Q: The target is an Ig-like domain-containing protein: MEKTITKLCLMLAMLYLVRMADAMTIESKVHGFTQPVITYFGLHNATGIAFIGSNISLTCTMENTIVGSFLKSGSPVAENERVTYLFQGSGNELYGNLEISQVKKDDSGVYTCVAYKAGIVVTREFVLKAVPYPSDVSSQSNNNTRSLE

The starting design is a 93-residue minibinder: MKKKGEKLLARVELDDGYWIELYKDGIVINYIKNGKLKYSLEIPIEDLIELVERPEQLAMFFKLFGPDEKVEKQIKAVMKAYVKAYKLKEKKQ

Computed backbone of the complex, before any changes:
Amino acid sequence: MEKTITKLCLMLAMLYLVRMADAMTIESKVHGFTQPVITYFGLHNATGIAFIGSNISLTCTMENTIVGSFLKSGSPVAENERVTYLFQGSGNELYGNLEISQVKKDDSGVYTCVAYKAGIVVTREFVLKAVPYPSDVSSQSNNNTRSLE
Amino acid sequence: MKKKGEKLLARVELDDGYWIELYKDGIVINYIKNGKLKYSLEIPIEDLIELVERPEQLAMFFKLFGPDEKVEKQIKAVMKAYVKAYKLKEKKQ
Repeated sequence: MEKTITKLCLMLAMLYLVRMADAMTIESKVHGFTQPVITYFGLHNATGIAFIGSNISLTCTMENTIVGSFLKSGSPVAENERVTYLFQGSGNELYGNLEISQVKKDDSGVYTCVAYKAGIVVTREFVLKAVPYPSDVSSQSNNNTRSLE
Repeated sequence: MKKKGEKLLARVELDDGYWIELYKDGIVINYIKNGKLKYSLEIPIEDLIELVERPEQLAMFFKLFGPDEKVEKQIKAVMKAYVKAYKLKEKKQ
């Protein structure tokens, strides 16, 4: 009597687990072989040019990604009062945003968005070129910085 | 933050502006620095199991994510405890 009841409970639990495993297997099959994908990395206006003194934002959109990172010239981007970033995930998607205020010439370079899941790293590069406004080029060469200081 | 309709089971406060939200099918690791959200990383249960069971993958995750050593240990402990509890519940069902 006691062994019969225990056997029935184990049978029902096993049947429940088999049904759960089938559902998990279906979801896992669709989900488990999909590597990270970076669907976009760059400026809002899809150019590679930022004007010195402006404020810009690099956006990285990722699928099948659980963590991301930003690099500049192969090194992690250092945060400071002008440069900040965040990563925000929902489901299979991860959103990264790198903000640079008061763009300087030295902000030029190769930026990398890194996407990671399950031992697989995917990267996408974006080349940023910080340039003066056209009217500032001649002013900057004859800049009155010395007179102001 | 999880999509609407998912029930938060628990919230675990950690040091330095980190907290972890536990759900039925995964976790969300959150970090606020200087009043601004910096990370909100959603990790589904199947990816979390992979991280816990494969030390090289977990190491890469923290290399990219980058909390200090104290907070990294706290996050690892929560991840391992959550996965252990998940597997025990799955075994009994």

How does it sit on the target?

A: All structures and binding effects here are computed predictions, not experimental measurements. The binder's fourth strand pairs with a target strand, its K38 and S40 making backbone hydrogen bonds to target F87 and G89. Binder L41, L51, F61 and L64 cover a nonpolar patch around target I66 and V67. Salt bridges join binder K33 and K38 to target E79, and binder D47 to target K117.

Q: What does Q to H at binder position 57 do?

A: Q57, in the second helix, hydrogen-bonds through its backbone to target Y116 and rests against A118 and G119. The design scores above the start and becomes the reference, the best design so far, on which further replacements build. Histidine keeps those contacts, while the pose shifts and the backbone of binder L37 bonds to target Q88. The ring may seat better against the target loop.

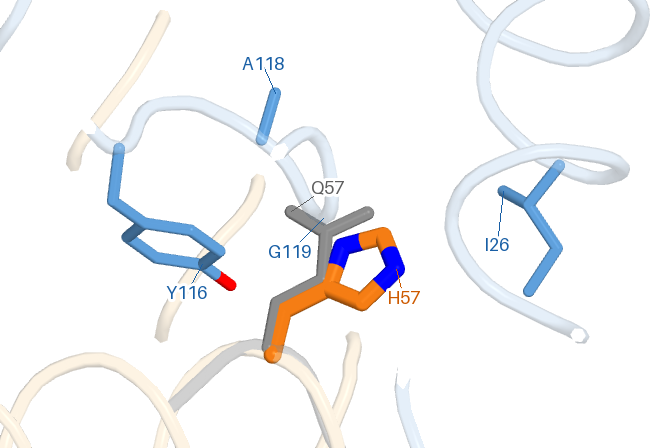
Q to H at position 57 near target Y116, A118 and G119, with the old side chain gray, the new orange and the target blue. Here and below, any dashes link polar atoms that lie close in one sampled model; the text goes by what most predictions agree on, which may be fewer bonds.

Q: What about R to K at position 54, H to Q at 57, F to L at 65 and M to I at 79?

A: Binder R54 and M79 have no stable contacts, H57 meets target Y116, A118 and G119, and F65 grazes target V67. Together they give a predicted loss. Binder L65 settles against V67, but L64 leaves target S69 and the Q88 bond goes. No single replacement can be blamed.

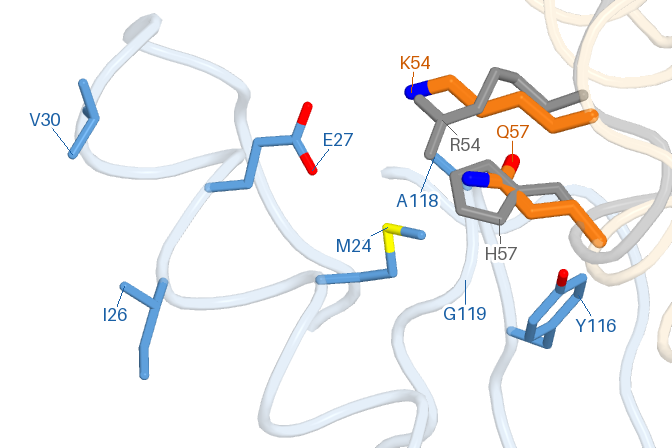
H to Q at position 57 and R to K at 54, with target Y116, A118 and G119.

Q: And H to D at position 57?

A: H57 lies against the target's A118 and G119 loop. This design scores far below the reference. Aspartate hydrogen-bonds to target Y116 but loses the loop packing, probably because a short, charged side chain suits that nonpolar surface poorly.

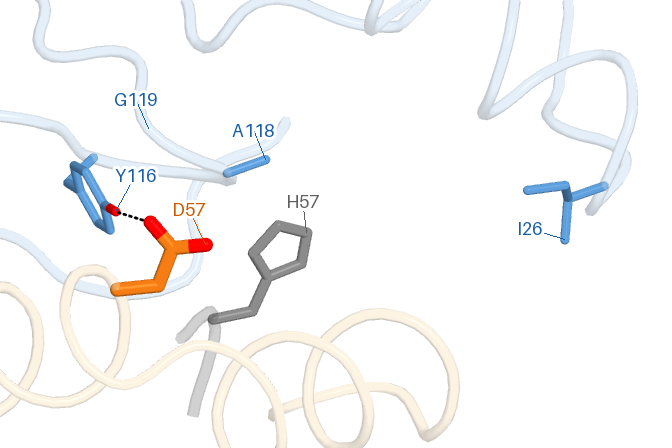
H to D at position 57, with target Y116, A118 and G119.

Q: How does L to H at position 64 fare?

A: L64, in the second helix, nestles among target V67, S69, V114 and Y116. The predicted loss is large. No reliable pose emerges, which suggests that a polar ring fits badly in this mostly hydrophobic site.

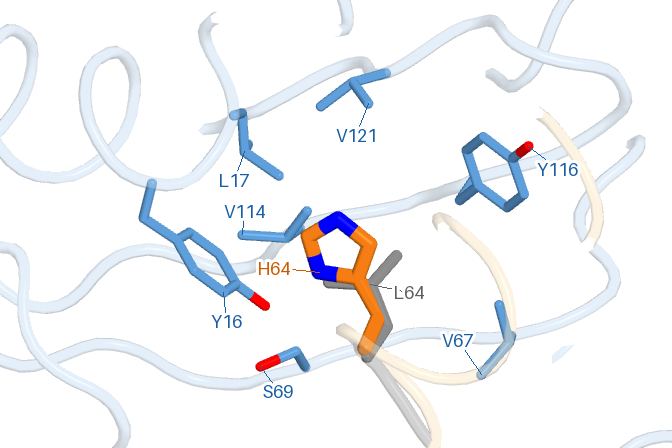
L to H at position 64, overlaid on the earlier pose with target V67, S69, V114 and Y116.

Q: What about its neighbor, F to I at position 65?

A: F65 only brushes target V67. The design scores about level with the reference and is not kept. Isoleucine touches V67 just as lightly, so the position seems peripheral.

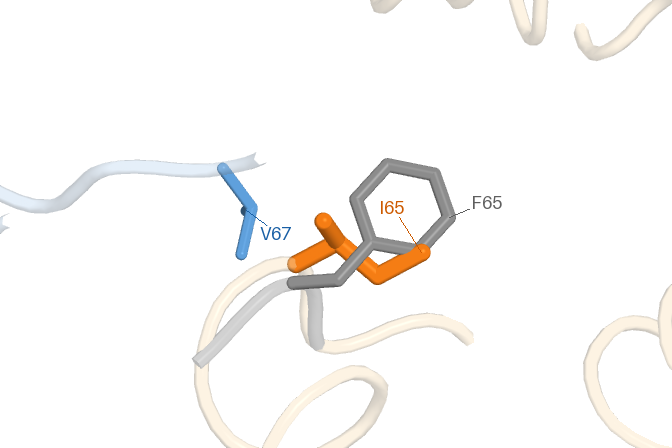
F to I at position 65, beside target V67.

Q: Suppose L to I at position 41 comes with R to N at 54, H to Q at 57 and Q to K at 93?

A: L41, on the pairing strand, touches target V67, and H57 meets target Y116 and the nearby loop. Binder loop residues R54 and Q93 have no lasting contacts. The result is a large predicted loss. I41 meets target L94 instead of V67, and binder K33 loses its salt bridge to target E79. Either change may matter, but the replacements cannot be separated.

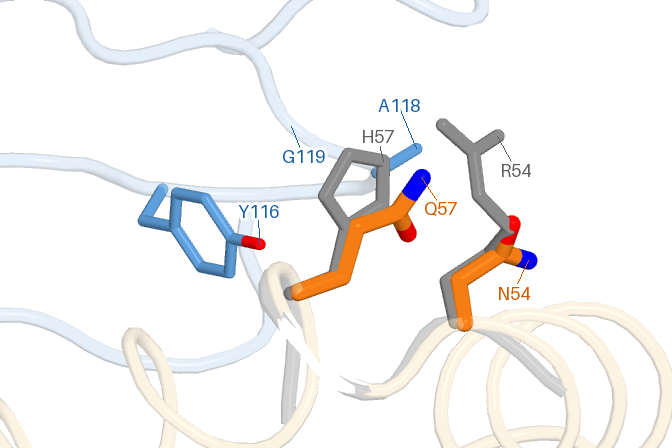
H to Q at position 57 and R to N at 54, with target Y116, A118 and G119.

Q: What does E to Y at position 56 do?

A: E56, in the second helix, has no regular partner on the target. The design scores far below the reference. Tyrosine finds no partner either. The pose moves and the bond to target Q88 disappears, but the contacts do not explain so large a drop.

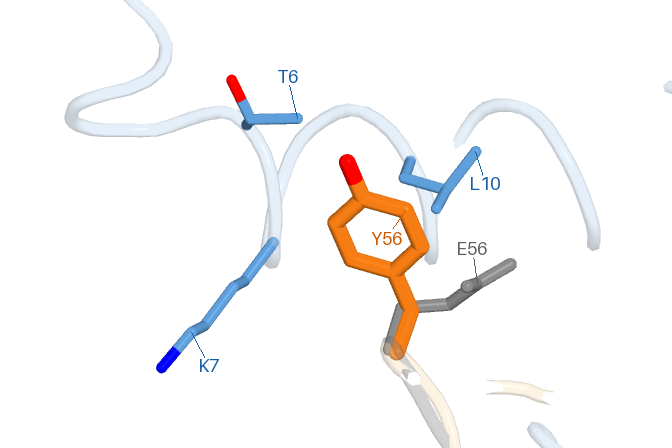
E to Y at position 56, with target T6, K7 and L10.

Q: And F to M at position 61?

A: F61 reaches from the second helix onto target I66 and V67. Replacing it brings a large predicted loss. The binder can no longer be placed with confidence, perhaps because flexible methionine lacks the ring's broad, rigid packing surface.

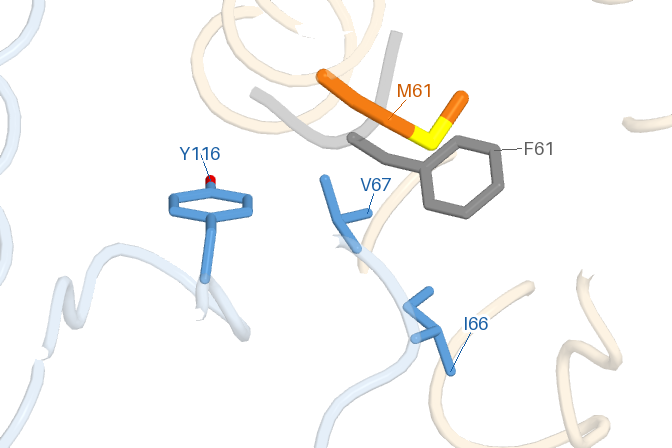
F to M at position 61, with target I66, V67 and Y116.

Q: How about L to E at position 41?

A: L41 rests on target V67. This design lands far below the reference. Glutamate lies against target I66 and L94 instead, likely an unfavorable setting for a charge. Like the isoleucine design, it gives up V67, suggesting that leucine's fit matters.

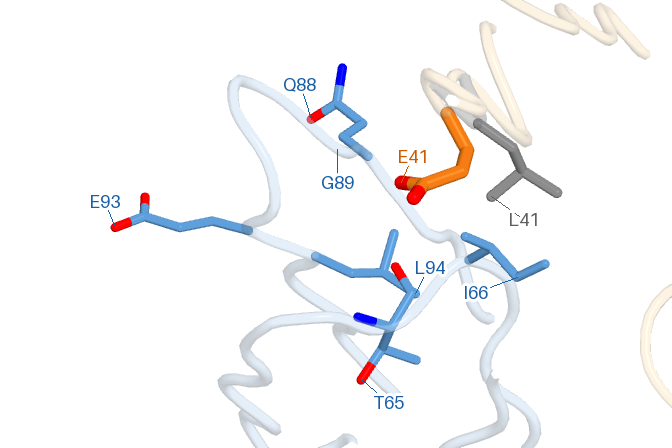
L to E at position 41, with target I66 and L94.

Q: What happens with A to K at position 10?

A: A10, in the first strand, makes no stable target contact. There is a predicted gain, and this design becomes the reference. Lysine makes no such contact either, though the pose adjusts and binder Y39 now touches target Y85. The benefit is presumably indirect.

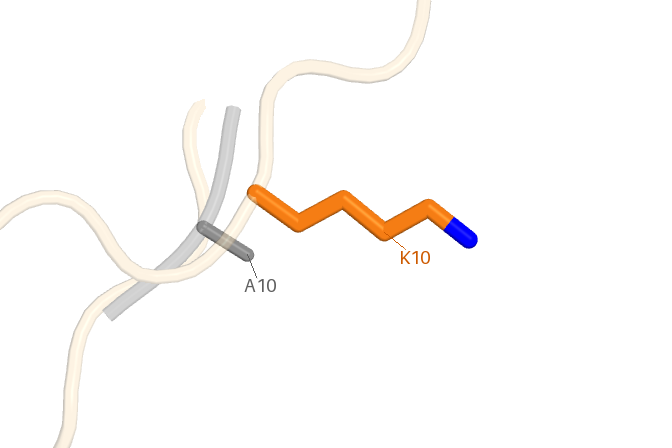
A to K at position 10, with no target residue close enough to draw.

Q: And M to T at position 60?

A: M60, in the second helix, leans on target Y116. The prediction is essentially unchanged, and the reference keeps methionine. Threonine also reaches Y116, so a long side chain appears unnecessary.

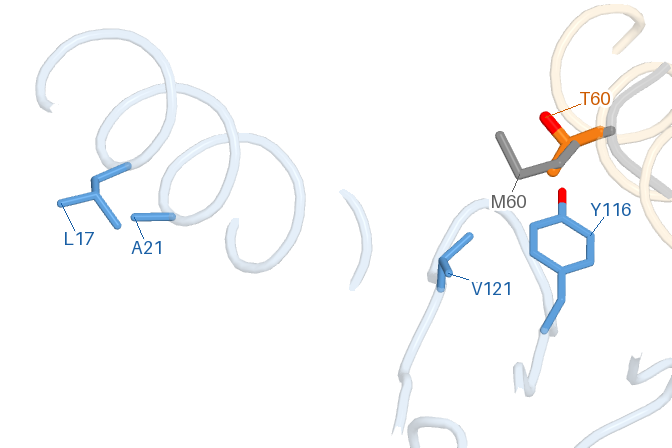
M to T at position 60, with target Y116 and V121.

Q: What about E to R at position 50?

A: In the reference, E50 in the first helix touches target A118. The replacement gives a predicted loss. Arginine only skims target F33 and A118. It may pack less well, or its positive charge may be unwelcome near target K117.

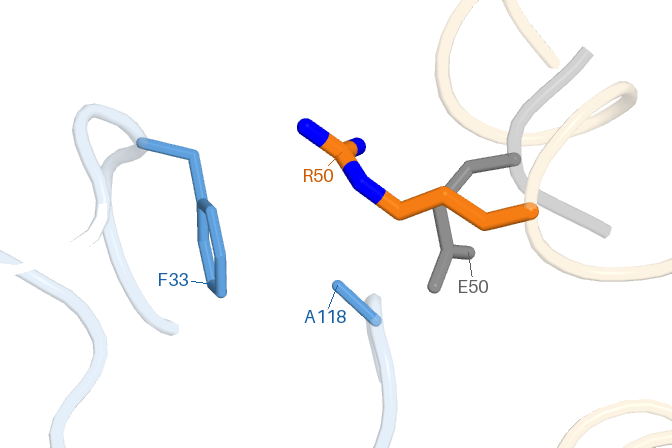
E to R at position 50, with target F33 and A118.

Q: How does K to E at position 84 fare?

A: K84, in the third helix, has no steady partner on the target. The design scores about the same and is not adopted. Glutamate also lacks a partner, which may be why the charge reversal is tolerated.

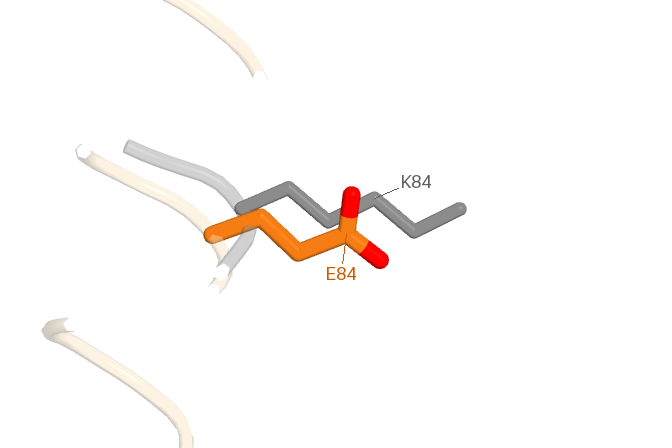
K to E at position 84, with no target residue close enough to draw.

Q: And L to R at position 64?

A: L64 sits against target V67, S69, V114 and Y116. The design scores far below the reference. As with histidine, there is no dependable pose, consistent with this site needing a nonpolar side chain.

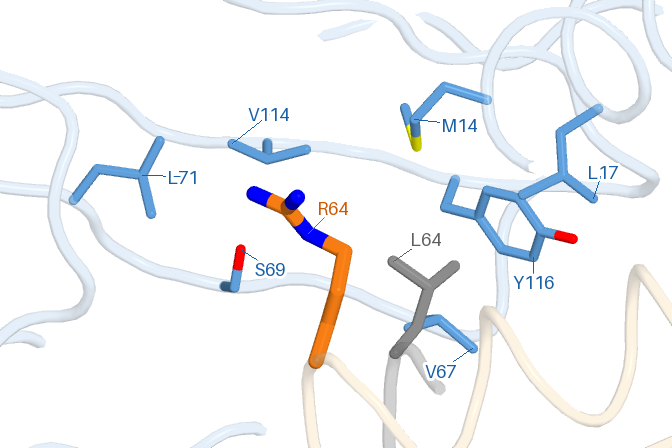
L to R at position 64, with target V67, S69, V114 and Y116.

Q: What about E to D at position 50, M to T at 60, K to E at 84 and K to L at 92?

A: E50 touches target A118 and M60 touches target Y116, while K84 and K92, in the binder's third helix, lack lasting contacts. The combination scores above the reference and replaces it. D50 and T60 keep the same partners and the other two gain none, so the contacts leave the gain unexplained. The replacements at 60 and 84 are neutral alone, which points to 50, 92 or a joint effect.

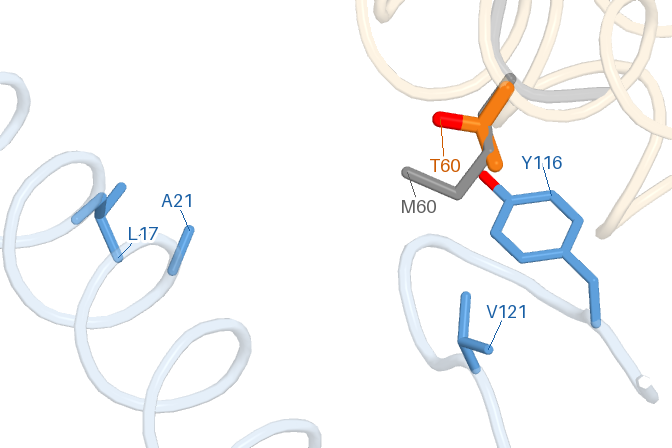
M to T at position 60 in the combined design, with target Y116 and V121.

Q: What does H to Q at position 57 do on its own?

A: H57 bonds through its backbone to target Y116 and touches A118 and G119. Glutamine brings a predicted loss, so histidine stays. Those contacts persist, but binder D50 loses touch with A118, hinting that histidine helps seat the binder against this loop.

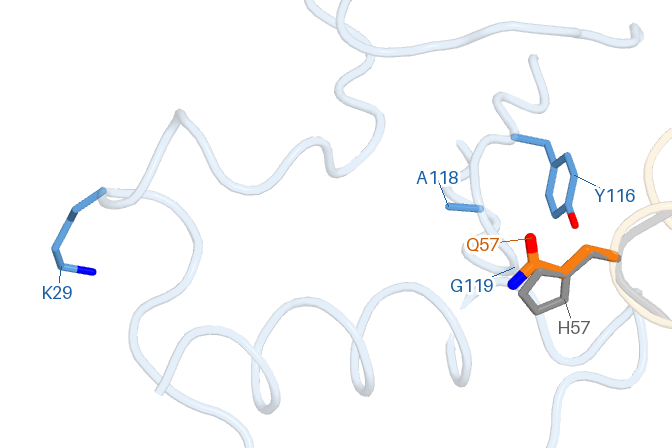
H to Q at position 57, with target Y116, A118 and G119.

Q: Which design is best overall?

A: The one carrying K10, D50, H57, T60, E84 and L92 scores far above the start and has a confidently predicted interface: MKKKGEKLLKRVELDDGYWIELYKDGIVINYIKNGKLKYSLEIPIEDLIDLVERPEHLATFFKLFGPDEKVEKQIKAVMKAYVEAYKLKEKLQ

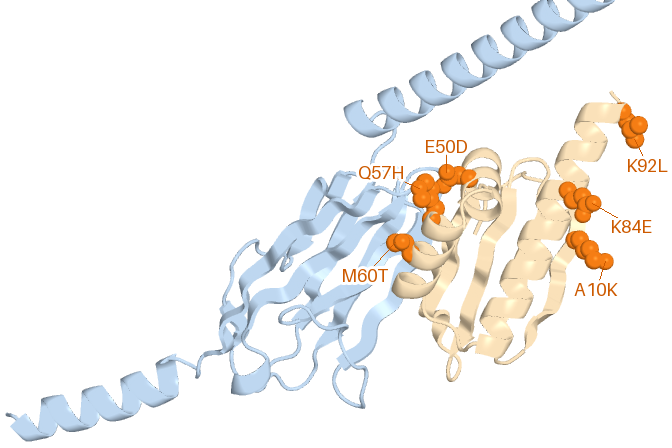
The final complex, with the target pale blue, the binder pale orange and side chains that differ from the start as orange spheres.

Q: What does this target want from a binder?

A: The predictions favor a strand that pairs with target F87 and G89 through binder positions 38 and 40, beside a hydrophobic cluster over target I66 and V67: leucine at 41, 51 and 64, and phenylalanine at 61. Binder K33, K38 and D47 complement target E79 and K117, though neither they nor L51 are varied here.

Around target Y116 and A118, the predictions prefer histidine at 57 and an acidic residue over arginine at 50, and accept methionine or threonine at 60. They disfavor polar or charged residues at 64, glutamate at 41, aspartate at 57 and methionine at 61. Positions without direct contacts count too, with lysine favored at 10 and tyrosine disfavored at 56.